Mutations in a nanobody against a bacterial PEGA domain-containing protein

The target is a PEGA domain-containing protein from bacteria, and the sequence used here may be one domain of it. The site combines strands and loops, where proline rings offer nonpolar surface and glutamates offer negative charge and hydrogen-bond acceptors.

Target sequence: MSYEYLVVKFPQQRPVLLNGEPMGETNVKLELEGGSYEVTLGPPPDFKPEKHQIDLRHTAASRPLRIEFEVI

Starting nanobody (VHH): QVQLQESGGGLVQAGGSLRLSCKASGITIGPYLLTWYRQAPGKERELVALISKRGSSYTVDSVKGRFTISRDNVQNTVYLEMNNLKPEDTAVYYCNAFGYRGHEYYWGQGTQVTVSS

Predicted starting complex, target first:
Amino acid sequence: MSYEYLVVKFPQQRPVLLNGEPMGETNVKLELEGGSYEVTLGPPPDFKPEKHQIDLRHTAASRPLRIEFEVI
Amino acid sequence: QVQLQESGGGLVQAGGSLRLSCKASGITIGPYLLTWYRQAPGKERELVALISKRGSSYTVDSVKGRFTISRDNVQNTVYLEMNNLKPEDTAVYYCNAFGYRGHEYYWGQGTQVTVSS
Repeated sequence: MSYEYLVVKFPQQRPVLLNGEPMGETNVKLELEGGSYEVTLGPPPDFKPEKHQIDLRHTAASRPLRIEFEVI
Repeated sequence: QVQLQESGGGLVQAGGSLRLSCKASGITIGPYLLTWYRQAPGKERELVALISKRGSSYTVDSVKGRFTISRDNVQNTVYLEMNNLKPEDTAVYYCNAFGYRGHEYYWGQGTQVTVSS
């Protein structure tokens, strides 16, 4: 079993929800099983986009997938 | 009409414990992300804890190990167990329900927690 790596960028520390489940925090490298994820942040809903749909594959600890939420 | 009603707040000595409840009506809480926030005088409202519809929880570092969020979908209620309370925990505590799919976002009216030294 191999892990994949994700960094979710946001100006503030916020819980990261993957398919509705709290799995980490913003701005920290997350170690996850590969696959499809719907990525959102914990409330308040002051961020855009409302979600990121990703397919987490072919990453490495030195080369995480990076996605970003912006403040509205 | 959707209503979230917090209860269980009050005055407590430092080191003490309280259990907050948030009873929902007008919705069933099952599909909702449930959250406790707090707001101290002169400060912004801040996240304290959340619990997913599947029961996975997150708590902020300042209360980790002291506060526990839980949900009872049969009683339509979310709880915050607060232990080893400190004066800096003094705030109005609000529960919140967020409907991820429908973008529903409901607030309770709040319950005051005051921790004396």

All structures and binding effects described here are computed, and none is measured in a laboratory. Numbering runs sequentially along each chain, with no antibody scheme. Target residues are labelled as such, and all others belong to the binder.

At the start, the binder's CDR2 loop lies against target Pro15, Glu21, Pro22 and Glu25. CDR1 and framework Tyr37 meet target Pro43, while CDR3 reaches target Glu38, Thr40 and the loop from Pro43 to Pro45. Each candidate is made from the best design so far and compared with it.

L50N replaces a CDR2 leucine that rests on target Pro15 and Pro22. In this model, the mutation appears to leave the binder far worse at binding, and it is dropped. The complex cannot be placed with confidence, so the new contacts are unknown. A polar amide is probably a poor substitute for leucine against two proline rings.

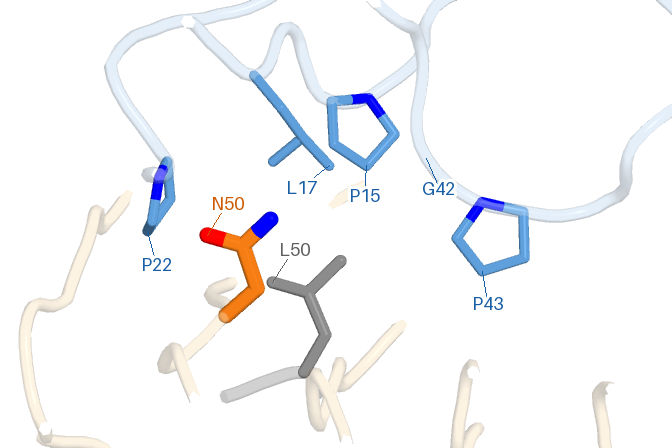
L50N near target Pro15, Leu17, Pro22, Gly42 and Pro43, with the old side chain gray, the new one orange and target residues blue. Each close-up shows one of several predicted models, with close polar atoms joined by dashes; the description keeps to bonds found in a majority of the models.

T35V+S56R+Y100R changes all three CDRs. Thr35 touches target Pro43, Ser56 hydrogen-bonds to target Glu21, and Tyr100 hydrogen-bonds to target Glu38. Against the starting design, this candidate likely wins on binding, and it becomes the best design so far. Val35 stays on target Pro43. Arg56 lies along target Glu21, Pro22 and Met23 and hydrogen-bonds to that proline's backbone, while Arg100 forms a salt bridge with target Glu38. Arginines plausibly suit this acidic surface, though no single mutation can take the credit.

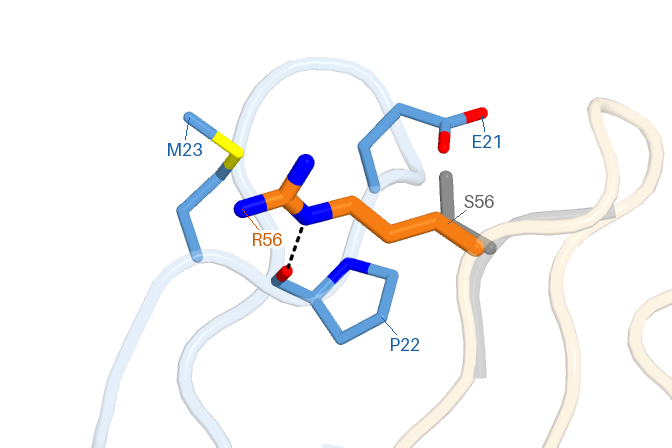
S56R beside target Glu21, Pro22 and Met23.

L50Q puts glutamine in place of the leucine on target Pro15 and Pro22. Built from the best design so far, it is predicted to be much the weaker binder and is discarded. No reliable binding geometry emerges. The extra methylene relative to asparagine apparently does not make an amide fit this nonpolar patch.

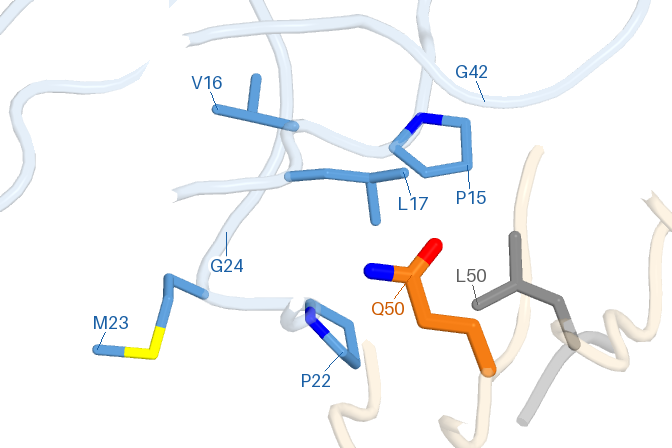
L50Q among target residues including Pro15, Leu17 and Pro22.

R54H+R56T+S57M alters CDR2, where Arg54 leans on target Glu21, Arg56 spans target Glu21 to Met23, and Ser57 grazes target Pro22. Under these mutations, predicted affinity falls sharply, and none is kept. His54 and Thr56 both hydrogen-bond to target Glu21, and Met57 remains peripheral. Removing two positive charges beside a glutamate may cost more than those bonds return, but the three effects cannot be separated.

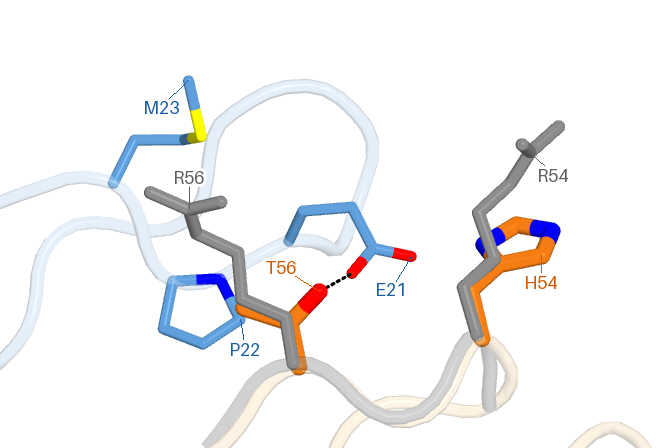
R56T and R54H with target Glu21, Pro22 and Met23.

R56S+F98Y+R100Q replaces the arginines at target Glu21 and Glu38, along with a CDR3 phenylalanine on target Pro45. For modelled binding, the combination makes little difference, so the best design so far stands. Ser56 hydrogen-bonds to target Glu21, Tyr98 covers target Pro43 and Pro45, and Gln100 finds no lasting partner. The new contacts may offset the lost salt bridge.

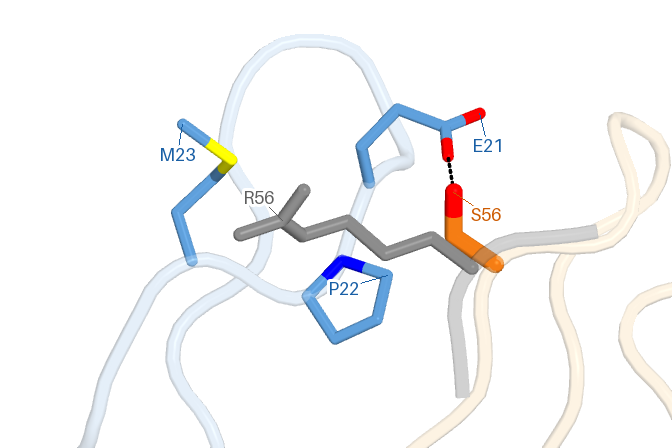
R56S next to target Glu21, Pro22 and Met23.

Y58F+F98L+R100K removes the hydroxyl of CDR2 Tyr58, which lies on target Pro15 and Pro22 and hydrogen-bonds to target Glu25. It also changes the CDR3 residues at target Pro45 and Glu38. The model suggests that this leaves a poorer binder, and it is set aside. Phe58 still touches target Pro15 and Glu25 but has no hydrogen bond, neither Leu98 nor Lys100 holds a contact, and Arg56 loses its backbone bond. Any of these losses could contribute.

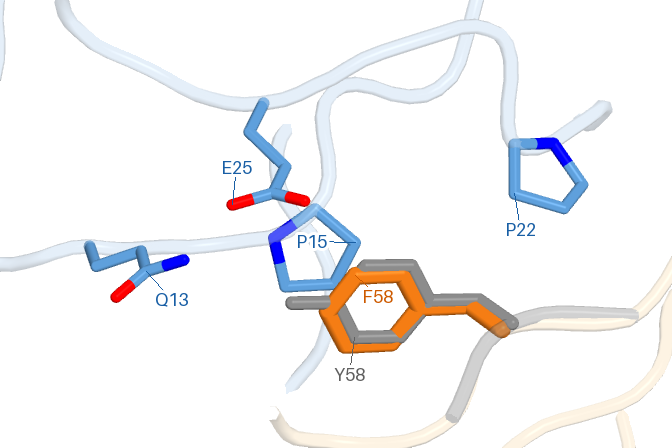
Y58F with target Gln13, Pro15, Pro22 and Glu25.

R56A trims the arginine along target Glu21, Pro22 and Met23 to a methyl group. Against the best design so far, it likely loses on binding, so arginine stays. Ala56 reaches only target Pro22, and the salt bridge from Arg100 to target Glu38 also disappears. Unlike arginine or serine, alanine offers target Glu21 no polar partner, which may explain the loss.

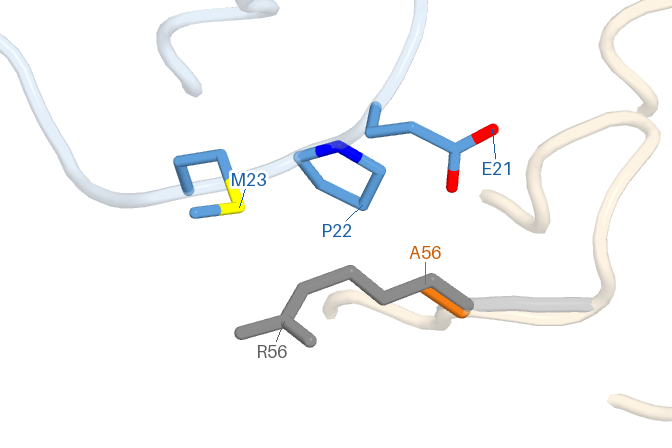
R56A beside target Glu21, Pro22 and Met23.

R54A shortens the other CDR2 arginine that lies against target Glu21. The resulting candidate is expected to be the weaker binder and is not retained. Ala54 only brushes the glutamate, suggesting that the length or charge of Arg54 is useful even without a modelled salt bridge.

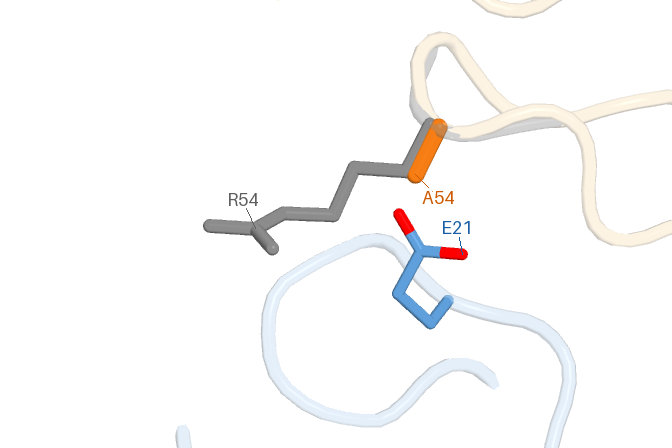
R54A and target Glu21.

L33W+R56G+Y58T enlarges the CDR1 leucine on target Pro43, removes the side chain along target Glu21 to Met23, and shrinks the tyrosine on target Pro15, Pro22 and Glu25. Computed affinity drops steeply, and the candidate is discarded. The binder sits differently: Trp33 meets target Gln13, Arg14 and Pro15 and hydrogen-bonds to target Glu25, Thr58 moves to target Pro43, and Gly56 has no stable contact. More bulk in CDR1 with less in CDR2 may undermine the original fit.

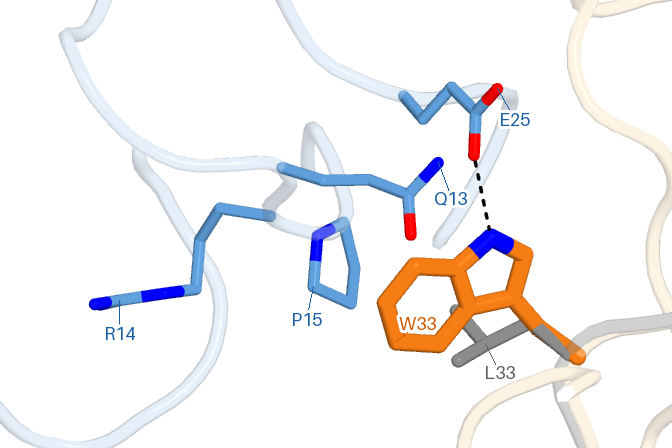
L33W near target Gln13, Arg14, Pro15 and Glu25, with the old binder laid onto the new pose.

Y58W exchanges the tyrosine on target Pro15, Pro22 and Glu25 for tryptophan. For predicted binding, the mutation is beneficial, and it is carried forward. Trp58 rests on both prolines and preserves the hydrogen bond to target Glu25. The indole probably gives the prolines a broader face while its NH takes over as the donor.

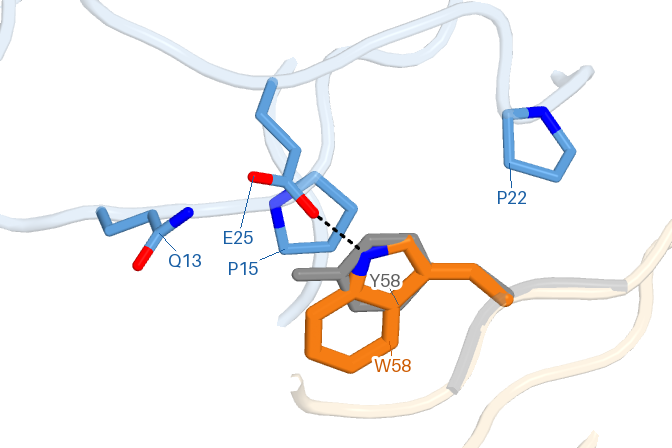
Y58W with target Gln13, Pro15, Pro22 and Glu25.

G99S adds a side chain to a CDR3 glycine that has no persistent target contact. In this model, it appears to make the binder better at binding, and it joins the best design so far. Ser99 makes no steady contact either, but Tyr37 now touches target Pro44 and Arg100 touches target Thr40. The effect seems indirect, perhaps because serine restricts a loop that glycine leaves flexible.

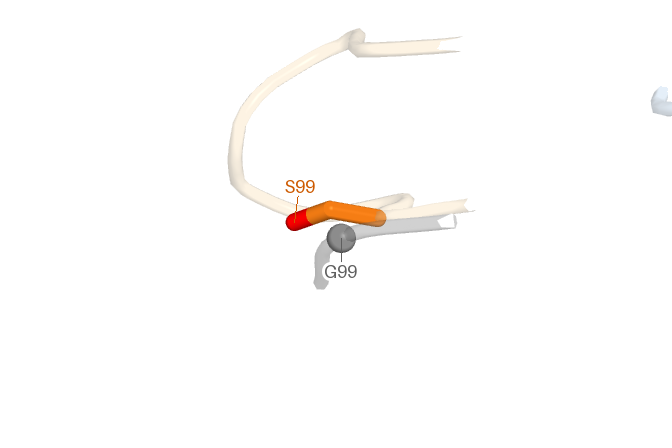
G99S, with no target residue close enough to be drawn.

W58Y restores tyrosine where tryptophan contacts target Pro15, Pro22 and Glu25, now with Ser99 present. It likely loses on binding to the best design so far, and Trp58 remains. Tyr58 has the same partners and hydrogen bond, but Tyr37 leaves target Pro44 and framework Asp61 loses a hydrogen bond to target Gln13. The larger ring may therefore help seat other parts of the binder.

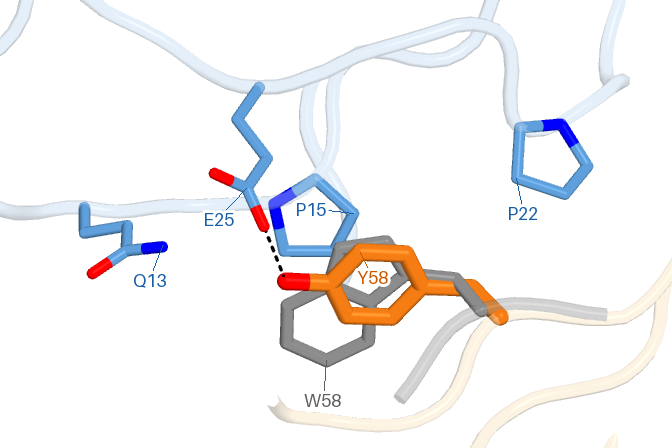
W58Y with target Gln13, Pro15, Pro22 and Glu25.

R56Y places an aromatic ring where arginine runs along target Glu21, Pro22 and Met23. This candidate is modelled as a weaker binder than its parent and is dropped. Tyr56 contacts only target Pro22, as alanine does. Size alone seems insufficient when the side chain fails to engage the glutamate.

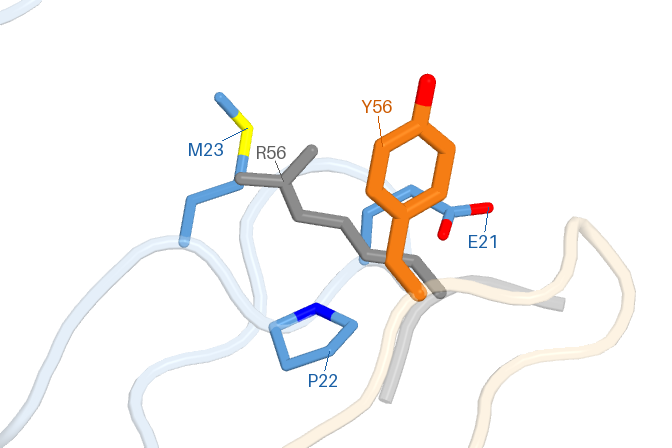
R56Y beside target Glu21, Pro22 and Met23.

S57E+F98Y+Y105D changes Ser57 at the edge of target Pro22 and two CDR3 rings, Phe98 now on target Pro43 and Pro45 and Tyr105 on target Pro44 and Pro45. Under these mutations, predicted affinity goes up, and all three are carried forward. Glu57 stays peripheral, Tyr98 keeps both prolines, and Asp105 has no lasting contact. The contacts do not explain the gain, and no single mutation can be credited.

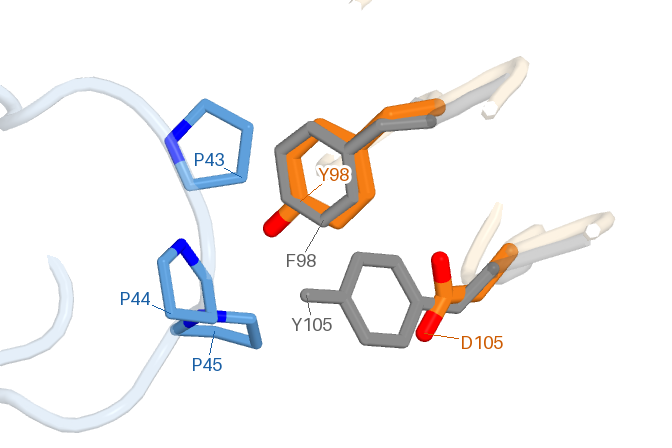
F98Y and Y105D with target Pro43, Pro44 and Pro45.

L34M+R56S+E57T changes a CDR1 leucine with no steady target partner, the arginine along target Glu21 to Met23, and the glutamate grazing target Pro22. For computed binding, the set is roughly neutral, and it is not adopted. Met34 and Thr57 add no contacts, while Ser56 touches target Pro22 and hydrogen-bonds to target Glu21. That bond may let serine stand in for arginine, although the accompanying mutations again leave this uncertain.

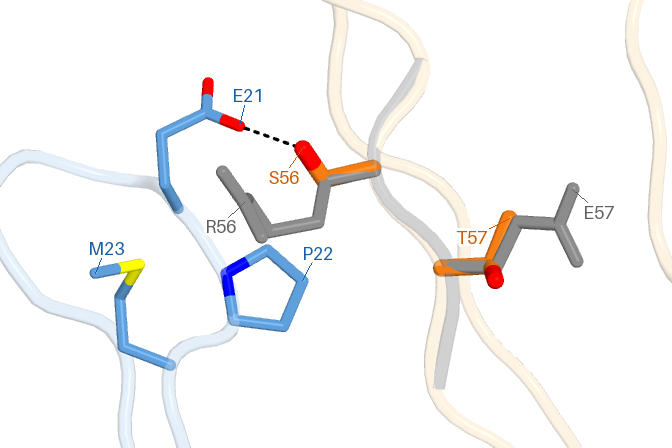
R56S and E57T near target Glu21, Pro22 and Met23.

L50S+S52G+R100S shrinks three residues. Leu50 lies on target Pro15 and Pro22, CDR2 Ser52 hydrogen-bonds to target Glu21, and Arg100 now forms salt bridges with target Glu38 and Glu50. In this model, the binder appears no better or worse at binding, and the best design so far is unchanged. The binder shifts, with Ser50 still on both prolines, Gly52 scarcely touching and Ser100 disengaged. Leu33 moves from target Pro43 to target Leu17 and Pro22, and Val35 gains target Pro15 as Trp58 loses it. The smaller side chains may allow a compensating fit that the amides at position 50 do not.

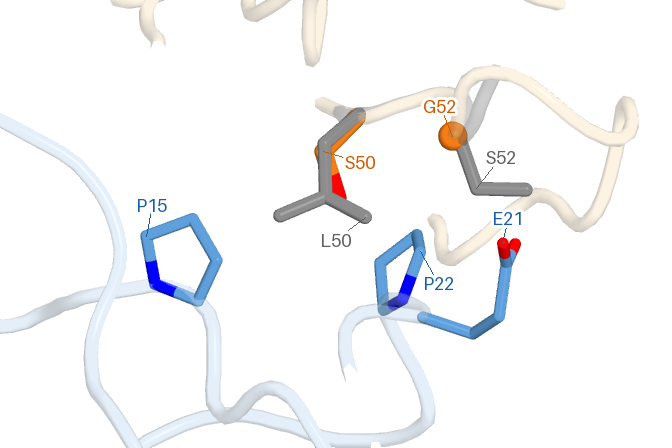
L50S and S52G near target Pro15, Glu21 and Pro22, with the old binder laid onto the new pose.

V35F+S52D+T59N replaces the serine bonded to target Glu21 and two residues in slight contact, Val35 at target Pro43 and Thr59 at target Glu25. Against the best design so far, it likely loses on binding by a wide margin and is rejected. The model gives no dependable placement. Phe35 may crowd the interface and Asp52 may repel target Glu21, but neither is tested alone.

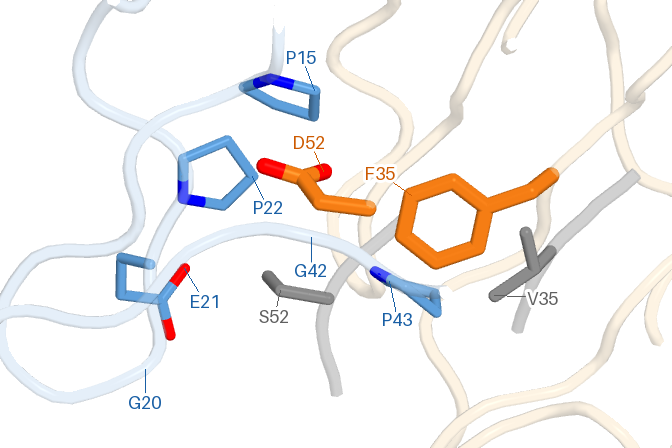
S52D and V35F among target residues including Pro15, Glu21, Pro22 and Pro43.

L33F+L50M+Y98M changes three proline contacts: Leu33 on target Pro43, Leu50 on target Pro15 and Pro22, and Tyr98 on target Pro43 and Pro45. The candidate is predicted to be a far weaker binder and is not kept. Phe33 sits on target Leu17 and Gly20 instead, while both methionines retain their prolines. Other contacts appear, including framework Leu47 on target Pro43, but Tyr37 loses target Pro44 and Arg100 loses target Thr40. Shape probably matters here as well as hydrophobicity.

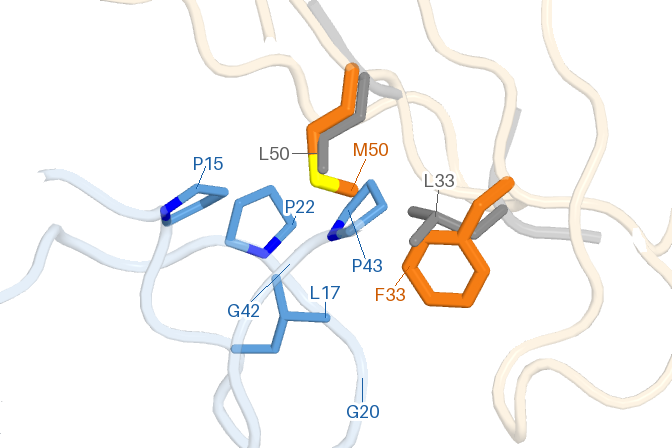
L50M and L33F among target residues including Pro15, Leu17, Gly20, Pro22 and Pro43.

S52E puts glutamate in place of the serine that hydrogen-bonds to target Glu21. Under this mutation, expected affinity goes down, so serine stays. Glu52 lies against target Glu21 without the hydrogen bond, and Arg56 loses touch with target Met23. Trading a donor for a repelling negative charge is the likely cause.

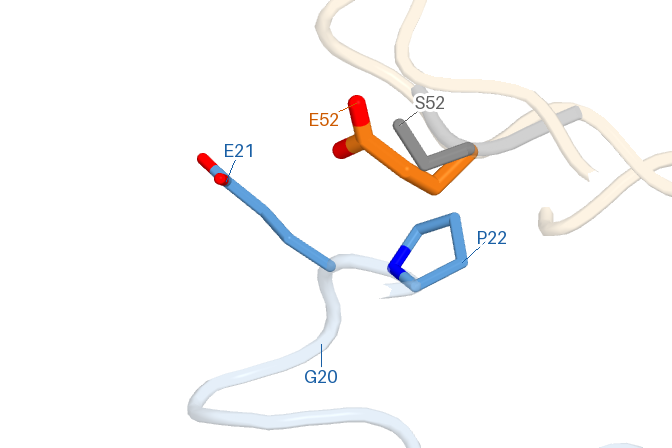
S52E beside target Gly20, Glu21 and Pro22.

The best design overall is the candidate made by S57E+F98Y+Y105D. Relative to the start it carries T35V+S56R+S57E+Y58W+F98Y+G99S+Y100R+Y105D, and it is predicted to bind far better, with a confidently modelled interface.

Final sequence: QVQLQESGGGLVQAGGSLRLSCKASGITIGPYLLVWYRQAPGKERELVALISKRGREWTVDSVKGRFTISRDNVQNTVYLEMNNLKPEDTAVYYCNAYSRRGHEDYWGQGTQVTVSS

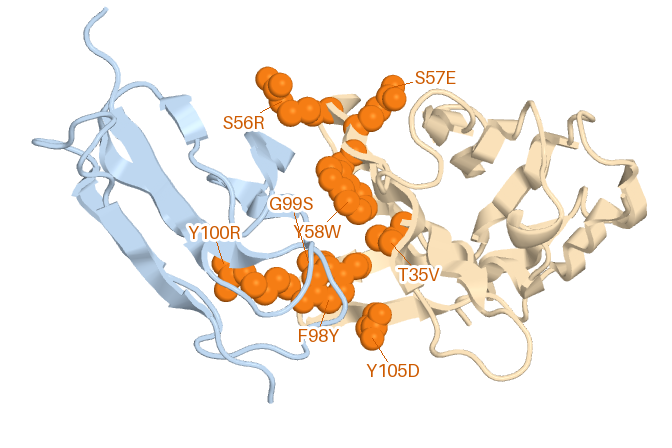
The whole final complex, with the target pale blue, the binder pale orange and the side chains that differ from the start as orange spheres.

The predictions favor a binder that covers this target's prolines with well-fitted nonpolar side chains and meets its glutamates with donors or positive charge. Around target Pro15 and Pro22, that means Leu47, Leu50 and Trp58, which outperforms tyrosine while still hydrogen-bonding to target Glu25. At target Glu21, they favor a small donor at position 52 and arginines at 54 and 56, with serine a possible alternative at 56.

Leu33, Tyr37 and Tyr98 cover the target loop from Pro43 to Pro45, and serine is preferred to glycine at 99 despite making no steady contact. Arg100 pairs with target Glu38 and Glu50, although some combinations lose it without a net predicted cost. The predictions argue against asparagine or glutamine at 50, an acid at 52, alanine at 54, and alanine or tyrosine at 56. Large aromatic residues at 33 or 35 also look risky, though that evidence comes only from combined mutations.